Editing a 75-residue minibinder against RaiA

The target today is RaiA, the ribosome-associated translation inhibitor from Bacteria, a protein known for binding the ribosome and holding back translation. The chain shown here may be one domain of it. No laboratory measurement sits behind this talk: the structures, and every effect on binding I describe, come out of a structure prediction model.

Target sequence: MKTEIIFKQMDASDAAKQKVNQKCKKIERYGLTAMECHITLSNERHIQKAEVVVSAKNFRAHGIGNTSDLYASIDQAFQKVDKTIRRYHDRNVRNSRHEQARV

The site on the target has two halves. One is a helical face rich in positive charge: K80, K83, R87 and R91, with T84, Y88 and N92 among them. The other is strand surface, where K49, V53, F59, R60, A61, H62, I64 and N66 line up, with N58 in a loop beside them.

Starting binder sequence: MKDIEEVARELAEKILKNGIEDPEVREYAKKQFAEAMSSGDPKKIFNALFNMAYMLDVDDEIIDEVERLKKEYLQ

Here is the predicted structure of the unmutated complex.
């Protein structure tokens, strides 16, 4: 899976990159076609913002975390994305296997 | 059969009414839908509606409606 991390108005952090990469590896396990993950980490006044977009063939999920703690914001963003991808996967991957069995 | 743009706008309104109230997620989804509508491409329009429904965590009934209408209009 292609992963892109952009740091805006903050210094790049190896610890933040490690946390994001761990989250991306868990999402990659859903096995969607042509998955890409684009993360923007930014400092906006007193808010540490994490914005995550996961793209796959004909599918896109979006999550944002806005807290005073960058790592909490990353968690929030990926929790929203994971919920969306899981629902999509359960409906479209599981249903596709069931639909194939019926045909 | 209703015009595809009219159907798409009605679906988007239903999705926004049923969906979560998070302003940033709603704004992102609205922008993606507006870009798709501007393209005039029925496939892009229904993909944007599909993504909006998931992003806003709408009921399964509404996702099913989007899928049904996609099949009807993209044959």
């Amino acid at each position: 899976m292609k992963t892109e991390i952009i740091f805006k108005q903050m210094d790049a952090s190896d610890a933040a990159k490690q946390k994001v990469n761990q989250k991306c590896k868990k999402i990659e396990r859903y096995g969607l076609t042509a998955m890409e993950c684009h993360i923007t980490l930014s400092n906006e006044r007193h808010i540490q913002k994490a914005e995550v977009v996961v793209s796959a063939k004909n599918f896109r999920a979006h999550g944002i975390g806005n807290t005073s703690d960058l790592y909490a914001s990353i968690d929030q963003a990926f929790q929203k994305v994971d919920k969306t991808i899981r629902r999509y996967h359960d409906r479209n991957v599981r249903n596709s296997r069931h639909e194939q069995a019926r045909v | 059969m209703k015009d595809i743009e009219e159907v798409a706008r009605e679906l988007a309104e239903k999705i926004l009414k049923n969906g979560i109230e998070d302003p940033e997620v709603r704004e992102y989804a609205k922008k993606q839908f507006a870009e798709a509508m501007s393209s005039g491409d029925p496939k892009k329009i229904f993909n944007a509606l599909f993504n909006m429904a998931y992003m806003l965590d709408v009921d399964d009934e509404i996702i099913d409606e989007v899928e049904r209408l996609k099949k009807e209009y993209l044959q």

In the modelled complex, helix 2 of the binder covers the strands: E24 pairs with K49 and Y28 lies over V53, R60 and H62. Helix 3 bridges both halves, with N51 at F59 and R60 and Y54 among F59, R87, Y88 and R91. The following loop and helix 4 bring acids, D57, D60, D64 and E67, to the target's basic helix. This design is our first running best, and each variant is one or more edits made to the running best of the moment.

1. The first variant carries Y28->Q in helix 2, D59->E in the loop before helix 4, and I63->T in helix 4. Together they are predicted to leave the binder's hold on the target far looser than in the running best. Before the edits, Y28 covers V53, R60 and H62, D59 only grazes R87, and I63 rests against R91. Afterwards the model settles on no reliable arrangement, so the new contacts can't be read. One likely factor is that glutamine lacks tyrosine's aromatic ring, but three edits share the result.

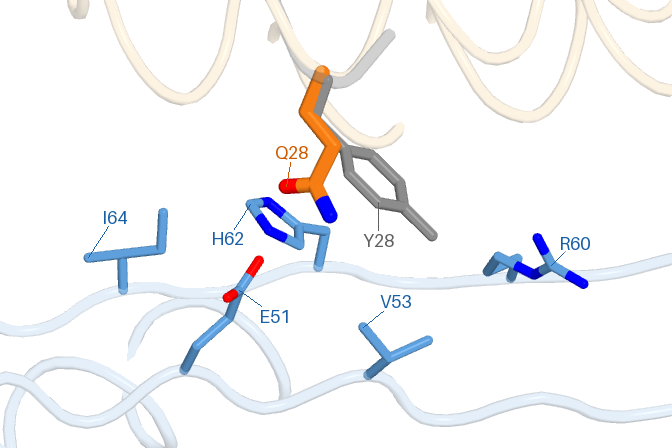
Close-up of Y28->Q near the target's E51, V53, R60, H62 and I64, with the old side chain in gray, the new one in orange, the target's residues in blue, and the variant laid onto the earlier design's pose. Only one of the repeated predictions is pictured each time, with dashes for its possible hydrogen bonds; the text counts only contacts that most of the models share.

2. Next come Y54->D in helix 3, V58->Y in the loop, and D60->W at the start of helix 4. As long as these edits are included, the binder is expected to underperform the running best by a wide margin. Y54 normally touches F59, R87, Y88 and R91 and hydrogen-bonds to R91 and N92; D60 forms salt bridges with R87 and R91; V58 bonds to R87 through its backbone. The variant's own pose is too uncertain to interpret. Aspartate is much smaller than tyrosine, so it probably can't cover the same surface, though the other edits may matter as much.

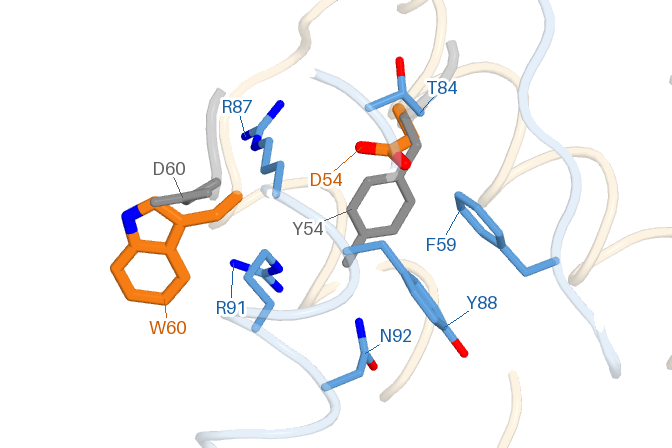
Close-up of Y54->D and D60->W near the target's F59, T84, R87, Y88, R91 and N92, with the variant laid onto the earlier design's pose.

3. The binder is now altered by D59->Q in the loop and I63->V in helix 4. Its grip on the target is thereby much loosened, according to the model. These look like modest changes: D59 only brushes R87, and I63 sits against R91, where valine is still greasy but a little smaller. The predicted pose is unreliable again, and the old contacts don't explain so large a drop.

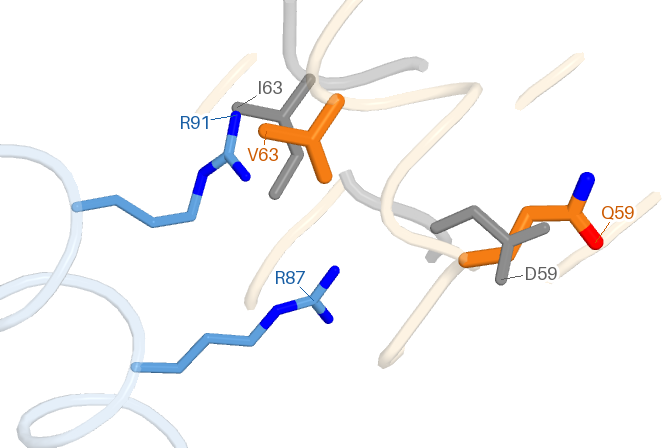
Close-up of I63->V and D59->Q near the target's R87 and R91.

4. This variant combines M55->I in helix 3 with I63->V and E67->L in helix 4. The set is predicted to leave the hold on the target far looser, versus the running best. M55 lies against R60 and H62, I63 against R91, and E67 makes a salt bridge with R91. Leucine has no charge to offer that arginine, which may be part of the loss. With no dependable pose, the three edits can't be separated.

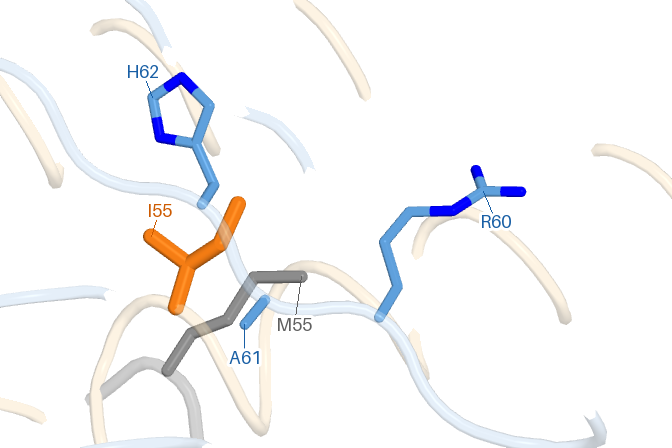
Close-up of M55->I near the target's R60, A61 and H62.

5. Here the edits are D60->K and I63->V, both in helix 4. While they are in place, the binder is expected to underperform the running best, again by a lot. D60 pairs with both R87 and R91 on the target. Lysine reverses the charge, so the likely problem is repulsion: positive now faces positive. I63->V comes along too, and the model gives no trustworthy view of the new contacts.

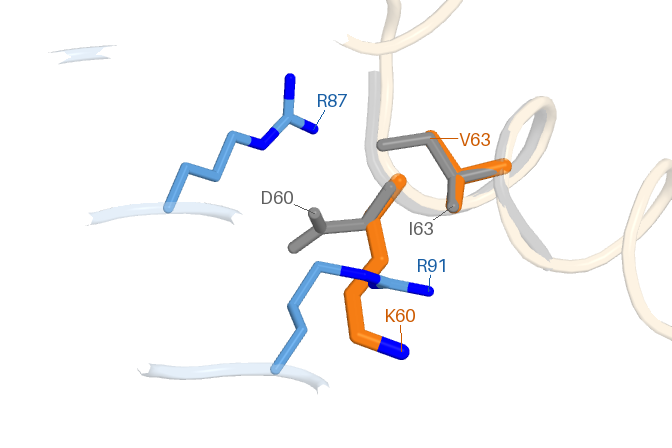
Close-up of D60->K and I63->V near the target's R87 and R91, with the variant laid onto the earlier design's pose.

6. The binder is altered by Y28->Q in helix 2, Y54->E in helix 3 and I63->V in helix 4. Its computed grip is far weaker than that of the running best. Both tyrosines go at once, the one over V53, R60 and H62 and the one among F59, R87, Y88 and R91. Glutamate at 54 does bring a negative charge near arginines, but it has no aromatic ring, and that may cost more than the charge returns. The new arrangement itself is not resolved with confidence.

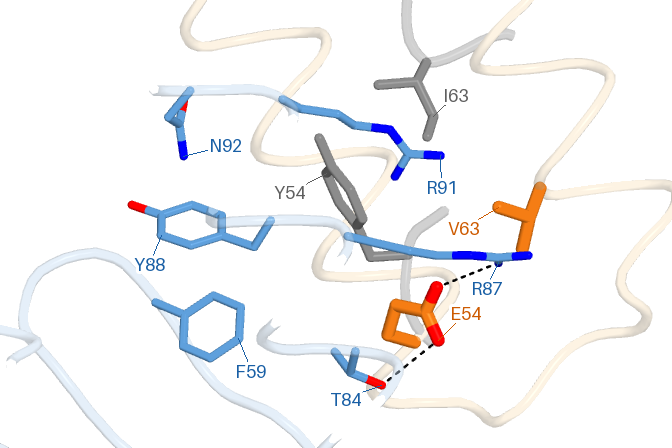
Close-up of Y54->E and I63->V near the target's F59, T84, R87, Y88, R91 and N92.

7. Now Y28->H in helix 2, with D60->E and E67->N in helix 4. This trio is predicted to leave the hold on the target far looser than the running best does. D60->E is the interesting one, because it keeps the negative charge that faces R87 and R91 and only lengthens the side chain. Histidine at 28 keeps a ring, but a smaller one, and asparagine at 67 gives up the charge that pairs with R91. Any of these could contribute; the pose is too unsure to say which.

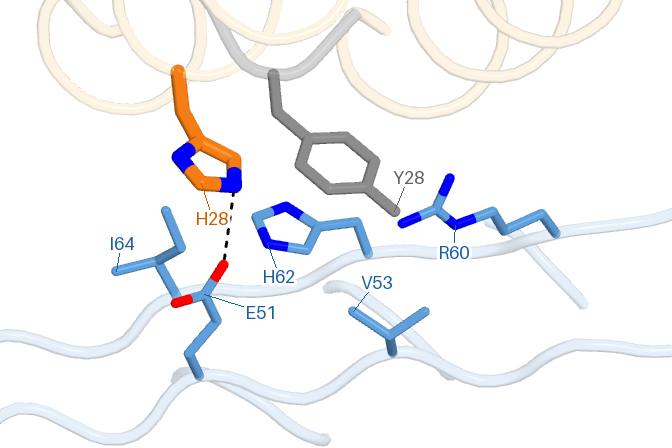
Close-up of Y28->H near the target's E51, V53, R60, H62 and I64.

8. The edits are V25->T and Y28->I in helix 2, and E67->T in helix 4. With them included, the binder is expected to underperform the running best, plainly though not as drastically as the variants so far. This time we can read the contacts. I28 keeps only H62, losing V53 and R60. T25 and T67 have no lasting contact with the target, so E67's salt bridge with R91 is gone. Q32, N47 and N51 each lose a contact as well. Isoleucine's smaller, non-aromatic side chain probably explains the shrunken patch at 28.

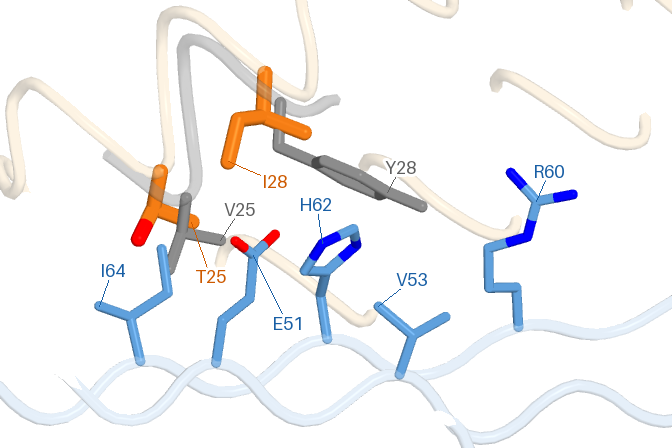
Close-up of Y28->I and V25->T near the target's E51, V53, R60, H62 and I64.

9. The binder is altered by V25->T and Q32->E, both in helix 2. Its grip on the target is thereby greatly tightened, in the model's estimate. V25 had only grazed H62; T25 now hydrogen-bonds to H62 and rests against it. Q32 had a hydrogen bond to R60; E32 makes a salt bridge with it. M55 also reaches A61. A negative charge opposite an arginine is a sensible reason for the gain, but the two edits arrive together and share the credit. Both are carried forward, and this is the new running best.

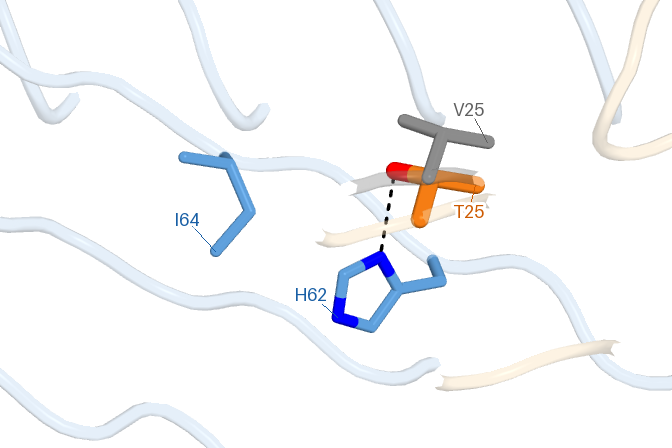
Close-up of V25->T near the target's H62 and I64.

10. On that background, helix 3 receives N47->S and Y54->L. The pair is predicted to leave the hold far looser, versus the running best. L54 still touches F59, R87 and Y88, but loses R91 altogether, both the packing and the hydrogen bond. S47 scarcely meets N58, and T25 no longer rests against H62. Leucine has no polar group for a hydrogen bond, which is a likely part of the loss.

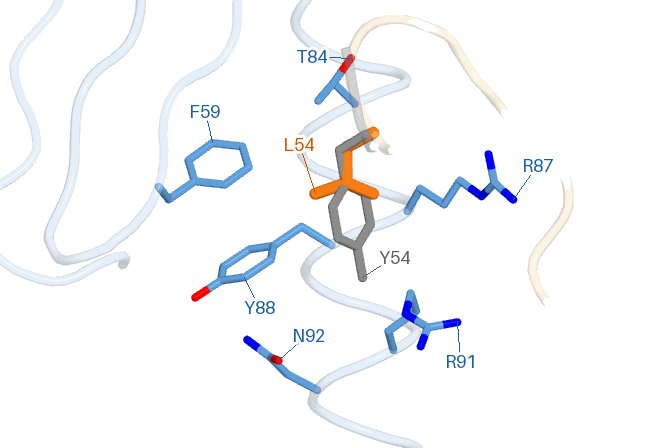
Close-up of Y54->L near the target's F59, T84, R87, Y88, R91 and N92.

11. V7->A in helix 1, Y28->F in helix 2 and Y54->L in helix 3 make up this variant. As long as they are included, the binder is expected to underperform the running best, by a plain margin. Position 7 doesn't touch the target before or after. F28 holds V53 and H62 but drops R60, and L54 is left with R87 and Y88. M55 loses R60, while D57 gains contact with K83. Phenylalanine is tyrosine without the hydroxyl, so the missing polar group may matter at 28, but L54 clouds the reading.

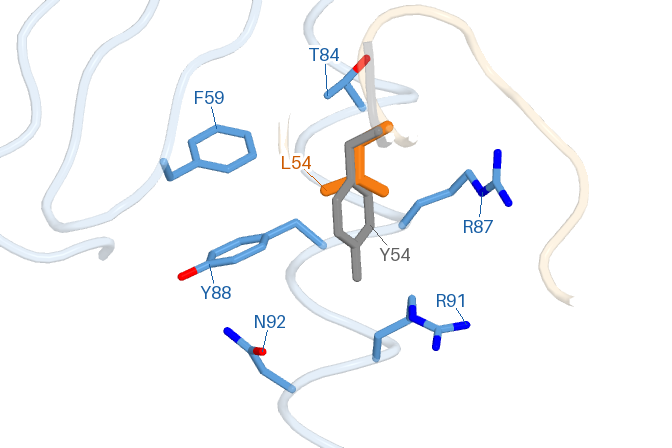
Close-up of Y54->L near the target's F59, T84, R87, Y88, R91 and N92.

12. The binder is altered by Y54->H in helix 3, D57->T in the loop and D60->Q in helix 4. Its modelled grip on the target is thereby loosened severely. D57 had paired with K83 and R87, and D60 with R87 and R91. Both replacements are uncharged, so the basic helix loses two negative partners, probably a serious cost. Histidine also replaces the larger ring at 54. The pose is not reliable enough to divide the blame.

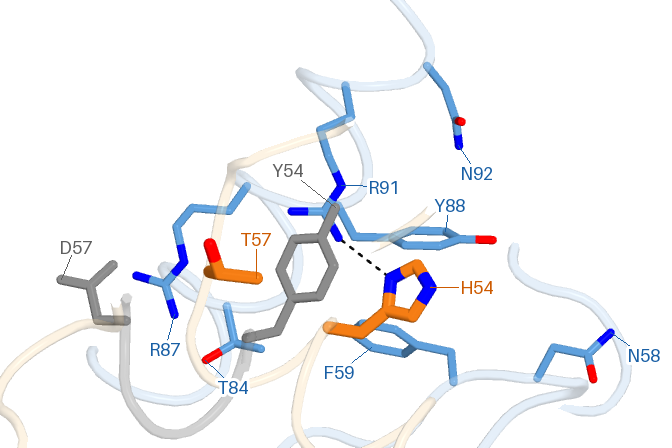
Close-up of Y54->H and D57->T near the target's N58, F59, T84, R87, Y88, R91 and N92.

13. This one has E32->Q in helix 2, N51->Y in helix 3 and D60->W in helix 4. The three are predicted to leave the hold far looser than in the running best. Q32 goes back to a hydrogen bond with R60. Y51 covers N58, F59 and R60 but loses the hydrogen bond to R60's backbone. W60 lies against R87 and R91 without a salt bridge. E24 also loses K49, and T25 loses H62, while D57 newly packs against R87. The likeliest common thread is two negative charges removed from in front of arginines.

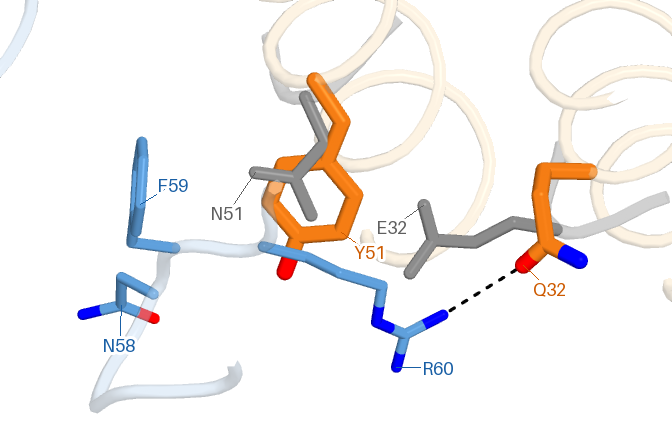
Close-up of N51->Y and E32->Q near the target's N58, F59 and R60.

14. The edits are Y54->N in helix 3 and D60->G in helix 4. With both present, the binder is expected to underperform the running best heavily. N54 only skims F59, T84, R87 and Y88, and G60 just grazes R87. M55 loses R60 and E67 loses its salt bridge with R91; a new hydrogen bond from N47 to N58 is the one gain. Both new residues are much smaller, which fits the thinned contact.

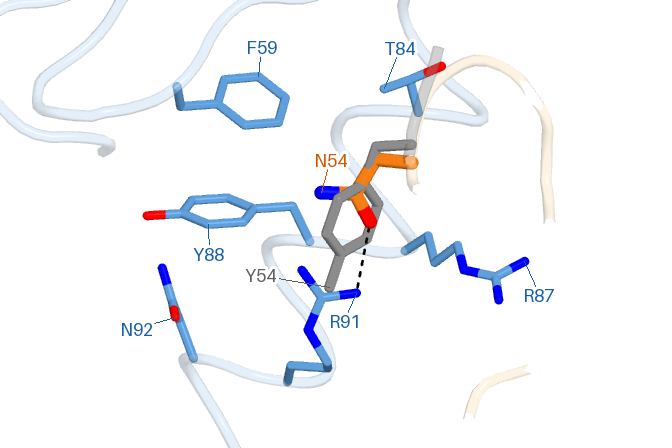
Close-up of Y54->N near the target's F59, T84, R87, Y88, R91 and N92.

15. The binder is altered in helix 3 by F50->Y and M55->L. Its grip is thereby much loosened, by the model's reckoning. Position 50 looks improved on its own: F50 touched only Y88, while Y50 meets F59 and Y88 and hydrogen-bonds to N92. But L55 keeps H62 and gives up R60 and A61, T25 loses H62, and Y28 loses V53. Leucine is shorter than methionine, which may explain the narrower reach at 55. The contacts don't show why the total falls so far.

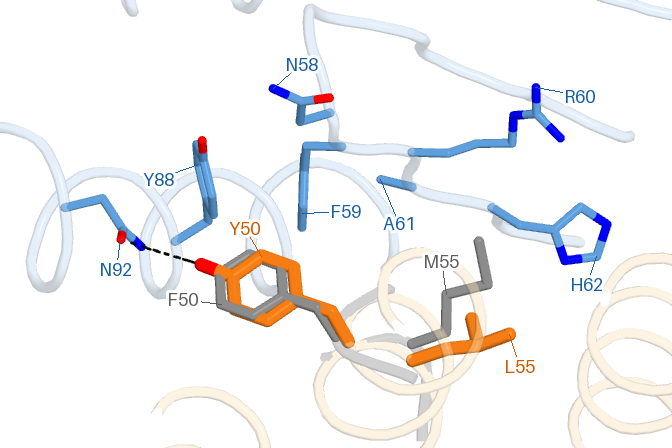
Close-up of F50->Y and M55->L near the target's N58, F59, R60, A61, H62, Y88 and N92.

16. Now E24->L and Y28->T in helix 2, and V58->Q in the loop. These edits are predicted to leave the hold on the target far looser, versus the running best. L24 still rests against I64 but loses the salt bridge with K49 and the hydrogen bond to N66. T28 keeps only H62. Q58 preserves the bond to R87, as the binder's backbone makes it. E21 gains a salt bridge with K80 and D22 meets I64, while M55 loses A61. Leucine's missing charge at 24 is a probable cost, alongside the smaller residue at 28.

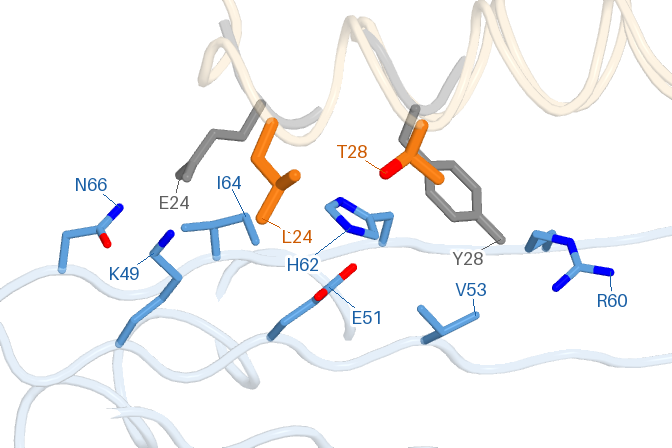
Close-up of E24->L and Y28->T near the target's K49, E51, V53, R60, H62, I64 and N66.

17. Helix 3 takes K43->R and N51->S. As long as they are included, the binder is expected to track the running best closely. Position 43 has no steady contact with the target either way. S51 gives up F59 but keeps R60, including the hydrogen bond to its backbone; serine is small but still polar, which probably helps. N47 gains a hydrogen bond to N58, and Y28 loses R60. With no clear gain, neither edit is carried forward.

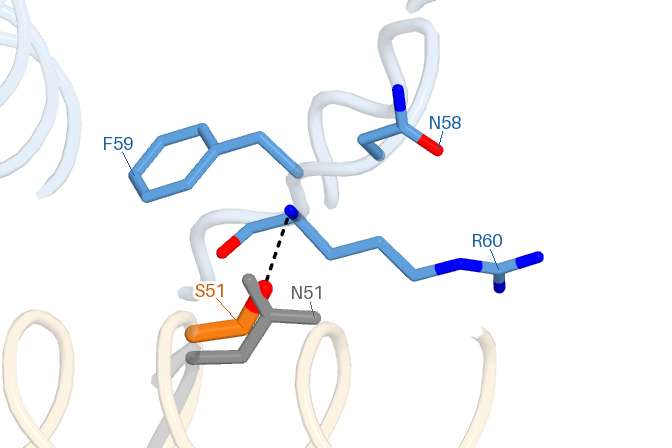
Close-up of N51->S near the target's N58, F59 and R60.

18. The binder is altered by E21->A in the loop before helix 2, F50->K in helix 3 and I63->L in helix 4. Its predicted grip on the target is thereby tightened, by a plain margin. E21 made no steady contact, and neither does A21. K50 still lies against Y88 and adds a hydrogen bond to the backbone of N58. L63 reaches R87 as well as R91, and D22 gains I64. There are losses too: Y54 from F59, M55 from H62, E67 from R91. Lysine's long chain with a polar end plausibly suits position 50, though no variant isolates it. All three edits are carried forward into a new running best.

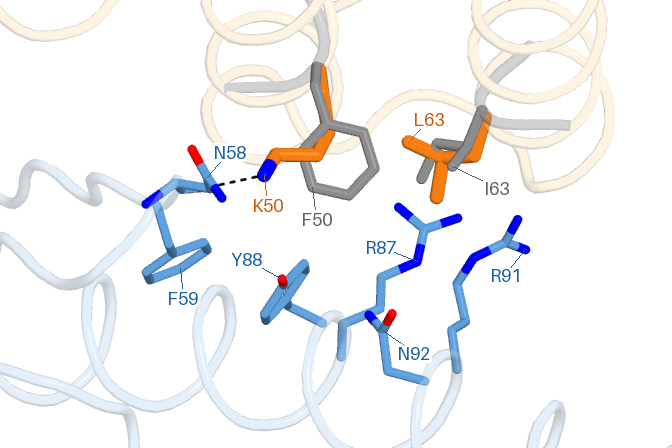
Close-up of F50->K and I63->L near the target's N58, F59, R87, Y88, R91 and N92.

19. This variant has E24->Y in helix 2, with D60->Y and L63->W in helix 4. Together they are predicted to leave the hold far looser than in the running best. Y24 keeps I64 but loses K49 and N66. Y60 only brushes R91, with both salt bridges gone, and W63 touches R91 but not R87. Nearby, D22 loses I64, K50 loses Y88, and Y54 loses its hydrogen bond to R91, while D57 gains packing on R87. Swapping two acids for uncharged rings probably wastes the target's basic residues.

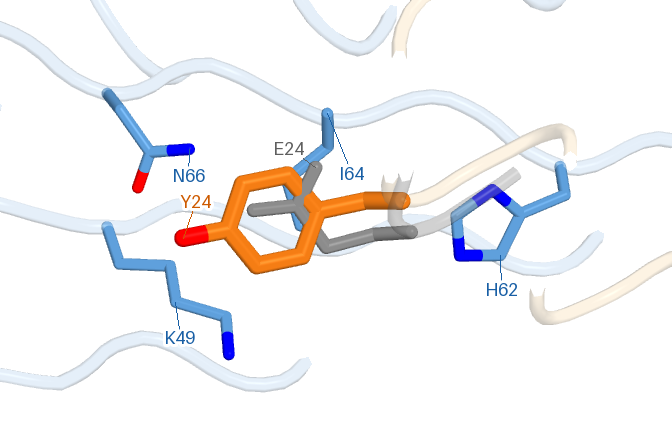
Close-up of E24->Y near the target's K49, H62, I64 and N66.

So the overall best is the running best from variant 18. It differs from the starting design by E21->A, V25->T, Q32->E, F50->K and I63->L, and is predicted to bind far better than that start.

Final binder sequence: MKDIEEVARELAEKILKNGIADPETREYAKKEFAEAMSSGDPKKIFNALKNMAYMLDVDDEILDEVERLKKEYLQ

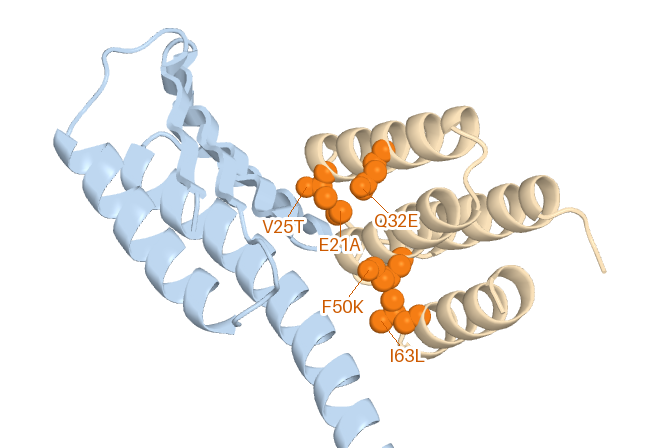
The whole final complex, with the target in pale blue, the binder in pale orange, and the side chains that differ from the start as orange spheres.

What does this target want from a binder? The predictions favor acids facing its basic residues: E24 at K49, E32 at R60, D57 at K83 and R87, D60 at R87 and R91. Every replacement at 60 sits in a much weaker variant, even glutamate, so charge alone may not be enough there. E67 looks less critical, since the final design does without its salt bridge.

They also favor large tyrosines at 28 and 54. Smaller residues at either position appear only in weaker variants, always alongside other edits. M55 seems worth keeping, with the same caution. At 25, a threonine that can bond to H62 is favored; at 50, a lysine that rests on Y88 and reaches N58; at 63, leucine, where valine, threonine and tryptophan occur only in losing sets. Position 51 tolerates serine, which keeps the bond to R60's backbone.

What to avoid, then, is positive charge facing R87 and R91, uncharged residues in place of the key acids, and small side chains where the tyrosines spread out. And a new local contact is no guarantee: Y50 gained several in a variant that was still predicted to be far weaker.